# Side-chain substitutions in an antibody Fv against YaaA

The target was the S4 domain-containing protein YaaA from Bacillaceae.

Target sequence: MEEKIEISTDYIPLGQFLKLANILESGGMIKVFLQENGVYVNDELETRRGKKLYPGDTVYVEDVGTFVVTKSAE

Starting Fv, numbered sequentially along each chain: VH: QITLKESGPTLVKPTQTLTLTCTVSGFSLTSHAVHWIRQPPGKALEWLGVIYANGDKYYNAAFMSRLTITKDNSKNQVVLTMNNMDPVDTATYYCARKEWGVRGFVYWGQGTLVTVSS VL: DIQMTQSPSSLSASVGDRVTITCKASQDIKNALAWYQQKPGKAPKLLIYDASKLHTGVPDRFSGSGYGTDFTFTISSLQPEDIATYFCQQNYMLQKTFGQGTKLEIK

Predicted structure:
Amino acid sequence: MEEKIEISTDYIPLGQFLKLANILESGGMIKVFLQENGVYVNDELETRRGKKLYPGDTVYVEDVGTFVVTKSAE
Amino acid sequence: QITLKESGPTLVKPTQTLTLTCTVSGFSLTSHAVHWIRQPPGKALEWLGVIYANGDKYYNAAFMSRLTITKDNSKNQVVLTMNNMDPVDTATYYCARKEWGVRGFVYWGQGTLVTVSS
Amino acid sequence: DIQMTQSPSSLSASVGDRVTITCKASQDIKNALAWYQQKPGKAPKLLIYDASKLHTGVPDRFSGSGYGTDFTFTISSLQPEDIATYFCQQNYMLQKTFGQGTKLEIK
Repeated sequence: MEEKIEISTDYIPLGQFLKLANILESGGMIKVFLQENGVYVNDELETRRGKKLYPGDTVYVEDVGTFVVTKSAE
Repeated sequence: QITLKESGPTLVKPTQTLTLTCTVSGFSLTSHAVHWIRQPPGKALEWLGVIYANGDKYYNAAFMSRLTITKDNSKNQVVLTMNNMDPVDTATYYCARKEWGVRGFVYWGQGTLVTVSS
Repeated sequence: DIQMTQSPSSLSASVGDRVTITCKASQDIKNALAWYQQKPGKAPKLLIYDASKLHTGVPDRFSGSGYGTDFTFTISSLQPEDIATYFCQQNYMLQKTFGQGTKLEIK
């Protein structure tokens, strides 16, 4: 089951998402992780920490799990 | 040493359910994903699905209606269940794992041939 | 689904020959391509990932190139132990797909 990660903004950059989801703690680690492994955003390989993620986007992390970006009900 | 080993029946009748077990050693299922991949005789490999460290799953769309992947972290076992087997499902079944920094399957089990026949 | 089409389906070559195998993706996969060697009765062995990166322990007579949709795998000087089937695999989509393989024989 995809873990829901709630954001309060219109989007979140992938690097910030990985911090918010407690997958990685530091920007340096995130940069290296994305360059060397990548993640899958909406099923496609993504290596750029600045990739914008919007509510409904899915993120798959090989040795962790699956996540979906959500926004608070208004 | 990282190892994966598939086990289970080698002969299944059409319509029956296949259950295969991948037993892993040298790493923890709480920290690594395990993939299932099969190869029909003389044909291309087919990726079936993955179970992630946290227990989340993702399946090949062509098989998702009859495929289930589960695991028992304490037993170091990943289990493939495939319902309604057909002779076209005859294949060698592998479990496999990736390695940090390598976009490819580095560790493979030896594979187990499953024949689906009356 | 991303389809991976390999050519040729089989080939024979002599020890010392340069061997080239191609793989074409049905859509842009950037450099997200791996090559595997599979000997009869054995699991595949990863040779190359990210189109051109040699995996640890793989002899440097193996090489790969390409970006986008067209990829090439080369053995610079064929050795007797290189008898195998070779497969490409795209890693661009979460759902992985493999080429049909190229069976390489030594004449």

All structures were computed rather than measured, so every effect on binding should be read as a prediction.

## VH A53K

The first candidate put lysine in place of VH A53, a CDR-H2 residue that grazed target D63 and V64. With A53K applied, predicted binding was greatly reduced, and the starting design remained the parent. No reliable complex emerged, so it could only be surmised that the lysine lacked room.

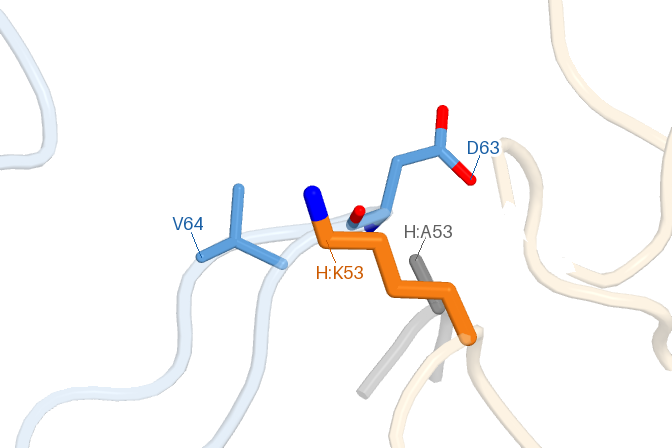
VH A53K beside target D63 and V64, with the old side chain in gray, the new one in orange and target residues in blue. The close-ups each come from a single predicted structure, whose polar contacts are dashed; some don't hold up in repeat predictions, and the text doesn't count them.

## VH K98L

VH K98, in CDR-H3, lay against target E62 and was changed to leucine. In the computational screen, K98L was predicted to strengthen binding, and this candidate became the parent.

Leucine still packed against E62. VH A53 settled onto target V64 and VL Y92 onto target L45, while VH N54 lost a hydrogen bond to the V64 backbone. The lysine had formed no salt bridge with E62, so leucine may have supplied similar packing without the cost of partly burying a charge.

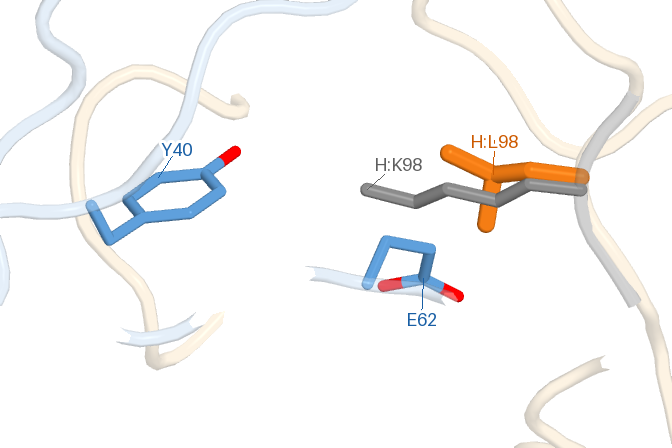
VH K98L with target Y40 and E62.

## VH A53K on the K98L background

Lysine again replaced VH A53, which now rested on target V64. A53K probably impaired binding severely, according to the prediction, and was discarded. The lysine reached target D63 and V64, but VH A33 came off target E62, and VH Y52 and D56 lost packing and a hydrogen bond, respectively, at target T66. The long side chain apparently fitted only at its neighbors' expense.

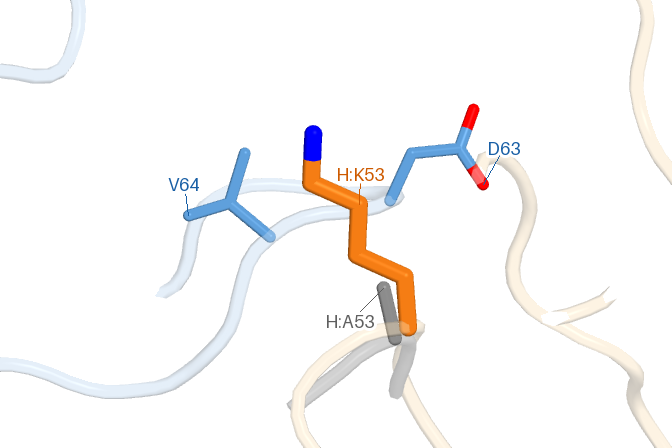
VH A53K with target D63 and V64.

## VL L94K

VL L94, in CDR-L3, packed against target Y40, D43 and Y60 and shared a backbone hydrogen bond with D43. Substituting lysine basically pushed predicted binding neither up nor down, and the parent was retained.

Of the old contacts, lysine kept only Y60, and it added a hydrogen bond to target T66. CDR-H1 lost interactions with target E62 and gained others with D63. The gains and losses may have roughly cancelled.

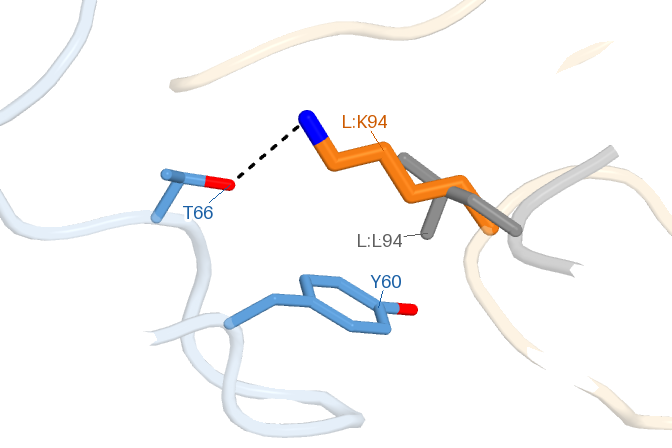
VL L94K with target Y60 and T66, the old binder overlaid on the new pose.

## VH H35W and VH N54M

Tryptophan replaced VH H35 of CDR-H1, which hydrogen-bonded to target E62. Methionine replaced VH N54 of CDR-H2, which lay against target V64 and paired with its backbone. When binding was assessed, the candidate was predicted to bind far less strongly than the parent and was dropped. Its placement on the target was uncertain. Either bulkier, less polar side chain could have been responsible.

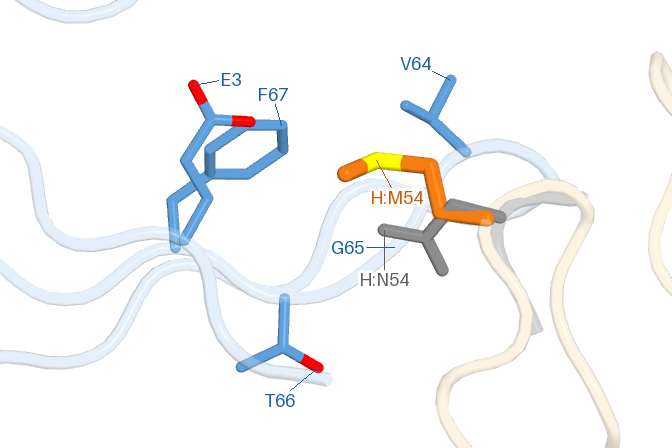
VH N54M with target E3, V64, G65, T66 and F67.

## VH G101S

VH G101, in CDR-H3, hydrogen-bonded through its backbone to target N37. With G101S applied, modeled binding was sharply reduced, so glycine stayed. Serine preserved that bond and added packing against target E36, but VH A33 and A53 lost their packing on target E62 and V64. The loop may have needed the small size or backbone freedom of glycine.

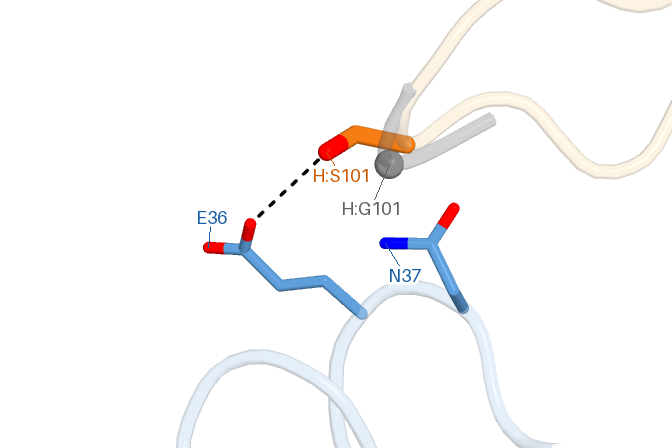
VH G101S with target E36 and N37.

## VH A33S

Serine replaced VH A33, a CDR-H1 residue that touched target E62 and made a backbone hydrogen bond to target D63. In the screen, A33S was predicted to weaken binding greatly, and the parent stood. The modeled complex was too uncertain to explain why, although a hydroxyl can be costly to bury.

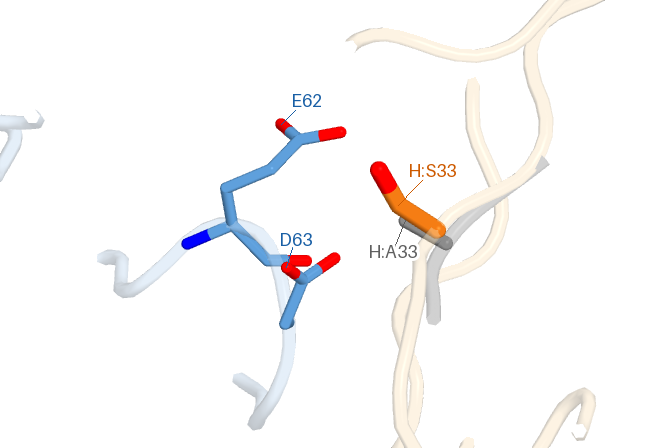
VH A33S overlaid on the parent's pose, with target E62 and D63.

## VH A33S and VL M93R

The same serine substitution, beside target E62 and D63, was next paired with arginine at VL M93, a CDR-L3 residue lying against target D43 and E44. The pair probably improved binding, as modeled, and both substitutions passed into the new parent.

Arginine retained the packing and added a salt bridge to E44 and a hydrogen bond to the D43 backbone. Serine kept alanine's bond to D63 and added one to that residue's backbone, although VH positions 33 and 98 no longer packed on E62. Since A33S alone had fared badly, the arginine evidently made the difference, plausibly by complementing an acidic patch. Whether serine helped in its presence remained unknown.

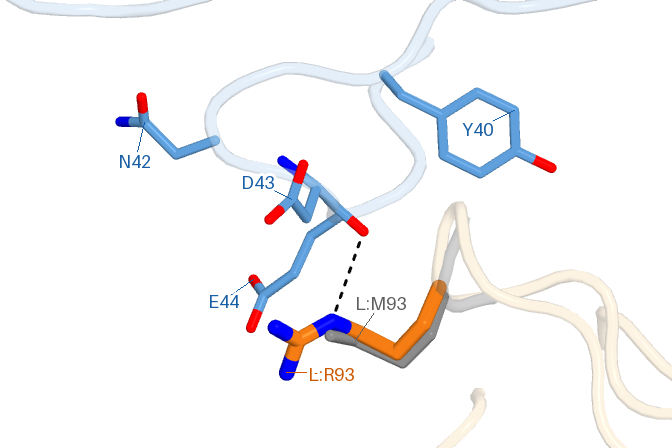
VL M93R with target Y40, N42, D43 and E44.

## VH Y52F and VL N91L

VH Y52, in CDR-H2, spread across target Y60, V61, E62, V64, G65 and T66, while VL N91, in CDR-L3, made a backbone hydrogen bond to target Y40. Changing them to phenylalanine and leucine, respectively, pushed predicted binding steeply downward, and neither was kept. Both substitutions removed polar groups, but with no dependable structure and no single substitutions to compare, the loss could not be assigned.

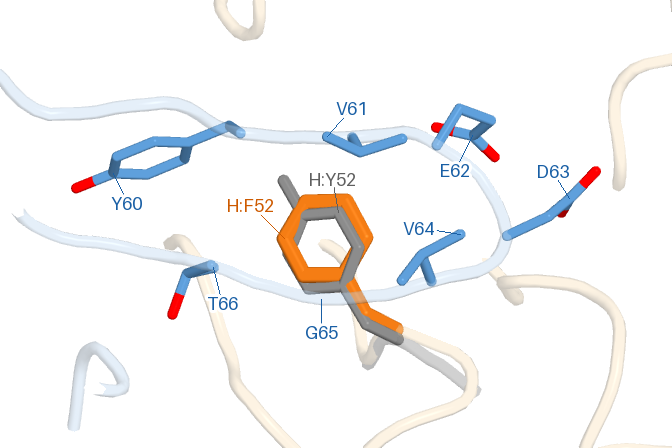
VH Y52F overlaid on the parent's pose, with target Y60 through T66.

## VH S31D and VH L98T

Aspartate replaced VH S31 in CDR-H1, and threonine replaced VH L98 in CDR-H3. The old residues only brushed target D63 and E62, respectively. On assessment, this candidate was expected to bind less strongly than the parent and was set aside.

Threonine hydrogen-bonded to E62, the aspartate remained at the fringe of D63, and VH A53 lost its packing on target V64. Repulsion between acids or the loss of leucine's nonpolar bulk might have outweighed the new bonding.

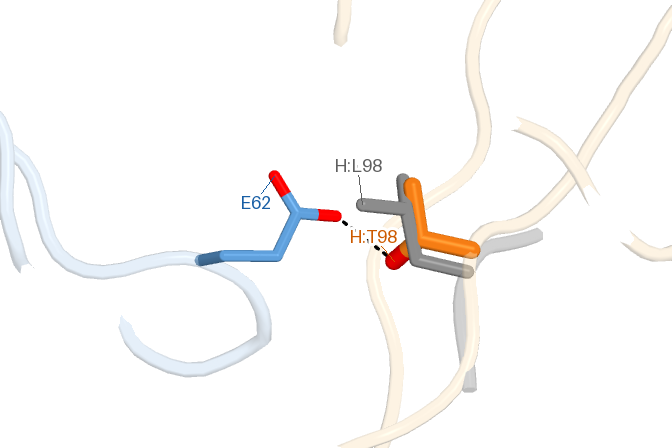
VH L98T with target E62.

## VH K57W and VL L94Y

Tryptophan replaced VH K57, a CDR-H2 residue without persistent target contact, and tyrosine replaced VL L94, which nestled among target Y40, D43 and Y60. With both applied, computed binding was much reduced, and the parent was unchanged. No trustworthy binding arrangement was found. Tyrosine may have crowded its site, though an effect of tryptophan on CDR-H2 was also possible.

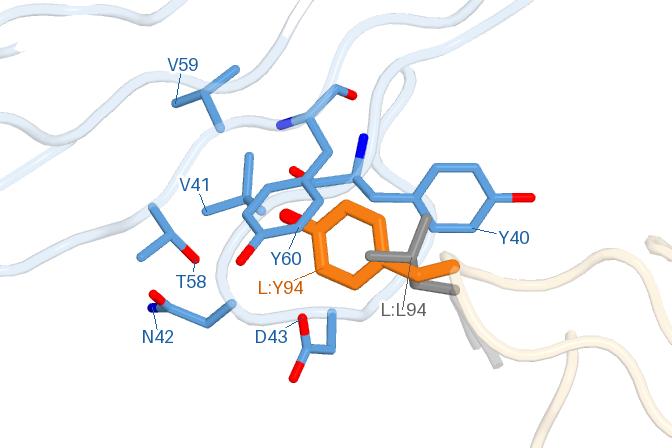
VL L94Y overlaid on the parent's pose, with nearby target residues including Y40, D43 and Y60.

## VH Y58R

VH Y58, in CDR-H2, leaned on target Y60 and was changed to arginine. The screen predicted that Y58R strengthened binding, and it was carried forward.

Arginine kept the Y60 packing, hydrogen-bonded to the same residue and formed a salt bridge with target E2. VH R103 also gained a hydrogen bond to the backbone of target Q35. The flat, charged guanidinium group probably suited a site offering both an aromatic ring and an acid.

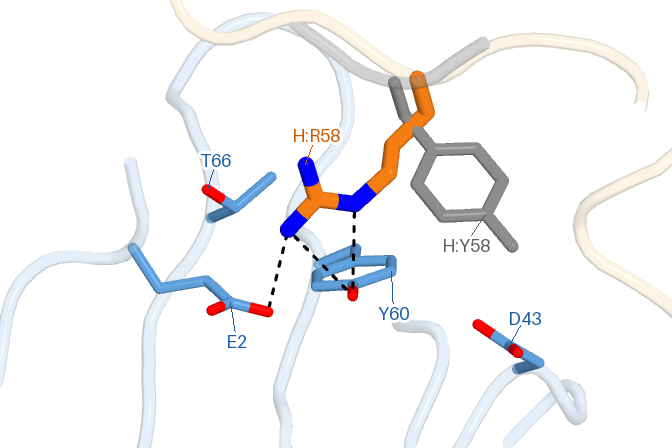
VH Y58R with target E2, D43, Y60 and T66.

## VH G101Q

Glutamine was tried at VH G101, whose backbone still bonded to target N37. G101Q probably impaired binding badly, by the prediction, and was not adopted. The bond survived and VH W100 shifted its packing from target E36 to F33, but VH A53 came off target V64 and VL Y92 lost a hydrogen bond to target E44. As with serine, a side chain here seemed to disturb distant parts of the interface.

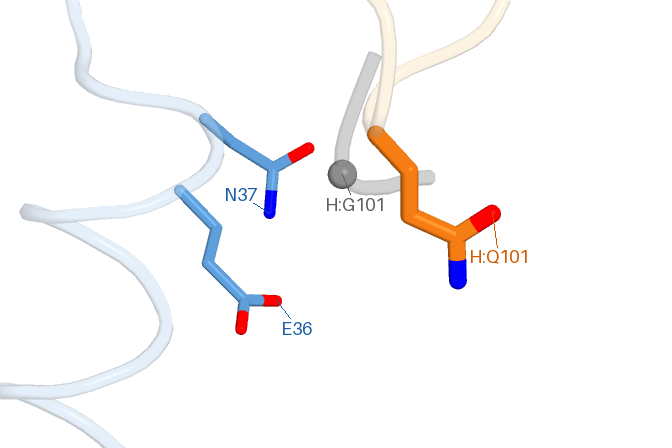
VH G101Q with target E36 and N37.

## VH A53K and VH R58Y

This candidate placed lysine at VH A53, then packed against target D63 and V64, and restored tyrosine at VH R58, the partner of target E2 and Y60. Together the substitutions pushed modeled binding far downward, so the parent stayed. No convincing complex was obtained. The result agreed with the earlier single substitutions, which had favored alanine at 53 and arginine at 58.

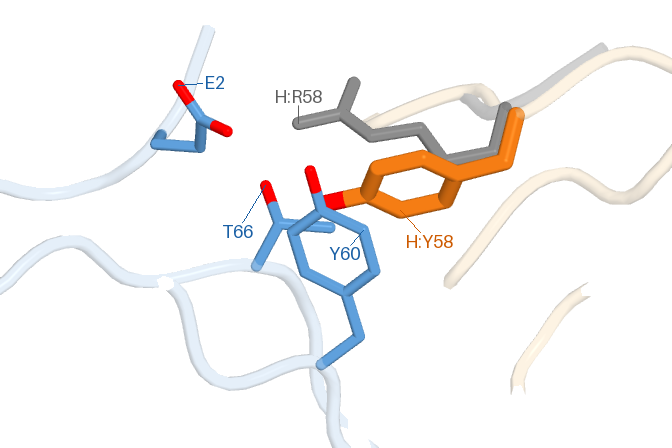
VH R58Y overlaid on the parent's pose, with target E2, Y60 and T66.

## VH A53I

Isoleucine next replaced VH A53 against target D63 and V64. When assessed, the candidate was predicted to bind much less strongly than the parent, and alanine was retained.

Isoleucine touched the same residues, but VH N54 lost its backbone pairing with V64, and VH Y52 and D56 lost packing on target V61 and T66. A nonpolar replacement had now fared as poorly as a charged one, suggesting that size was the obstacle.

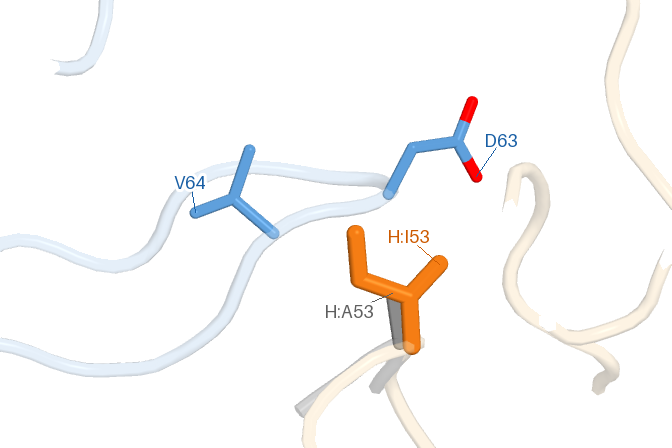
VH A53I with target D63 and V64.

## VH Y52K and VH N54G

Lysine replaced VH Y52, which covered target V61, E62 and V64 through T66, and glycine replaced VH N54, the backbone partner of V64. With these applied, expected binding was greatly reduced, and both were rejected.

Lysine touched target Y60 and G65 and hydrogen-bonded to T66, while glycine lost the backbone pairing. VH R58 also let go of Y60. Removing the broad ring, loosening the loop or both probably unseated CDR-H2.

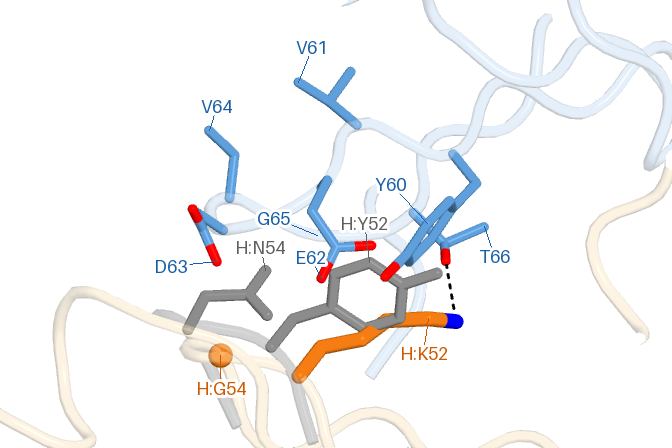
VH Y52K and VH N54G with target Y60 through T66.

## VH Y52F and VL A32V

Phenylalanine again replaced VH Y52 over the target stretch from V61 to T66. Valine replaced VL A32, a CDR-L1 residue that scarcely reached target L45. In the screen, the pair was predicted to strengthen binding, and this candidate became the parent.

Phenylalanine preserved all of tyrosine's packing, suggesting that the hydroxyl was dispensable. Valine and VL Y92 both closed onto L45, while VL L94 lost its packing on target D43. Better nonpolar coverage of L45 was a plausible cause, although neither substitution was tested alone. The result also cast suspicion on VL N91L in the earlier pairing with Y52F.

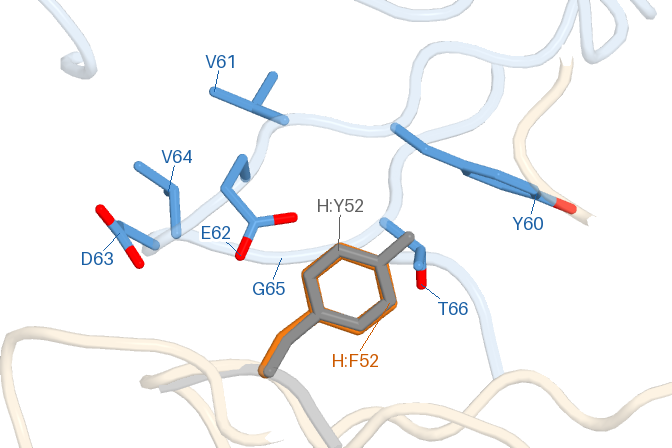
VH Y52F with target Y60 through T66.

## VH V102I and VL N91E

Isoleucine replaced VH V102, a CDR-H3 residue that skimmed target E36, and glutamate replaced VL N91, whose backbone bonded to target Y40. The pair probably impaired binding, as computed, and was not kept.

Isoleucine made no lasting target contact, while glutamate retained the backbone bond and added another to Y40. These contacts did not explain the decline, though an extra negative charge facing an acidic target may have been costly.

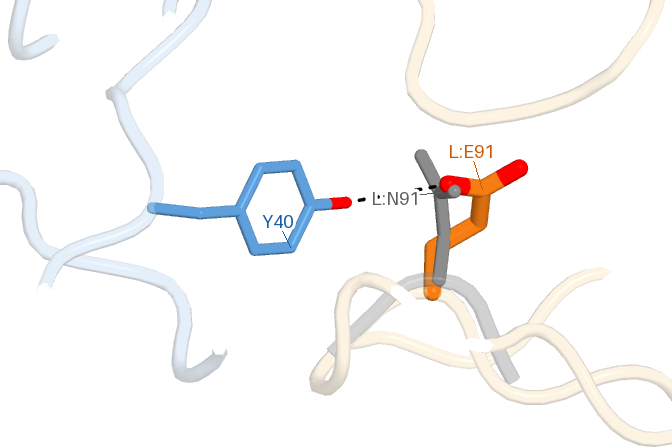
VL N91E with target Y40.

## The resulting design

The best design carried VH A33S, Y52F, Y58R and K98L together with VL A32V and M93R. It was predicted to bind far more strongly than the starting Fv, and its interface was modeled with confidence.

Final sequence: VH: QITLKESGPTLVKPTQTLTLTCTVSGFSLTSHSVHWIRQPPGKALEWLGVIFANGDKRYNAAFMSRLTITKDNSKNQVVLTMNNMDPVDTATYYCARLEWGVRGFVYWGQGTLVTVSS VL: DIQMTQSPSSLSASVGDRVTITCKASQDIKNVLAWYQQKPGKAPKLLIYDASKLHTGVPDRFSGSGYGTDFTFTISSLQPEDIATYFCQQNYRLQKTFGQGTKLEIK

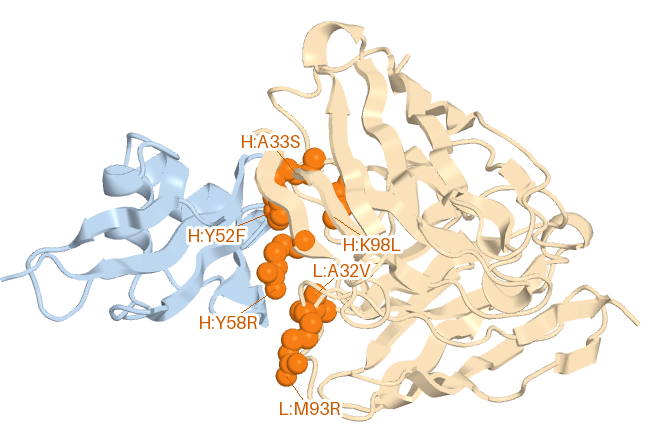
The final complex, with the target in pale blue, the binder in pale orange and side chains that differ from the start as orange spheres.

## What the predictions favored against YaaA

The predictions favored a close fit of CDR-H1 and CDR-H2 along target Y60 through T66. This involved an aromatic ring at VH 52, a small alanine at VH 53, and hydrogen bonds from VH S33, H35, N54 and D56 to target D63, E62, V64 and T66, respectively. In CDR-H3, VH W100 packed on the target helix, and glycine was preferred at VH 101 beside target N37.

Arginine was favored at VL 93, opposite target E44, and at VH 58, against target Y60, although the latter's salt bridge to target E2 did not persist in the final model. Positive charge was not a general remedy for this acidic surface, since leucine outperformed lysine at VH 98 and matched it at VL 94. Nonpolar packing by VL V32 and Y92 covered target L45, while VL N91, L94 and K96 engaged target Y40.

The predictions argued most clearly against enlarging VH 53 or VH 101. Paired substitutions gave less direct warnings against added acids, bulkier rings at VH 35 or VL 94, and loss of the ring at VH 52. An extra contact was seldom enough to raise predicted binding when the fit around target E62 through T66 loosened.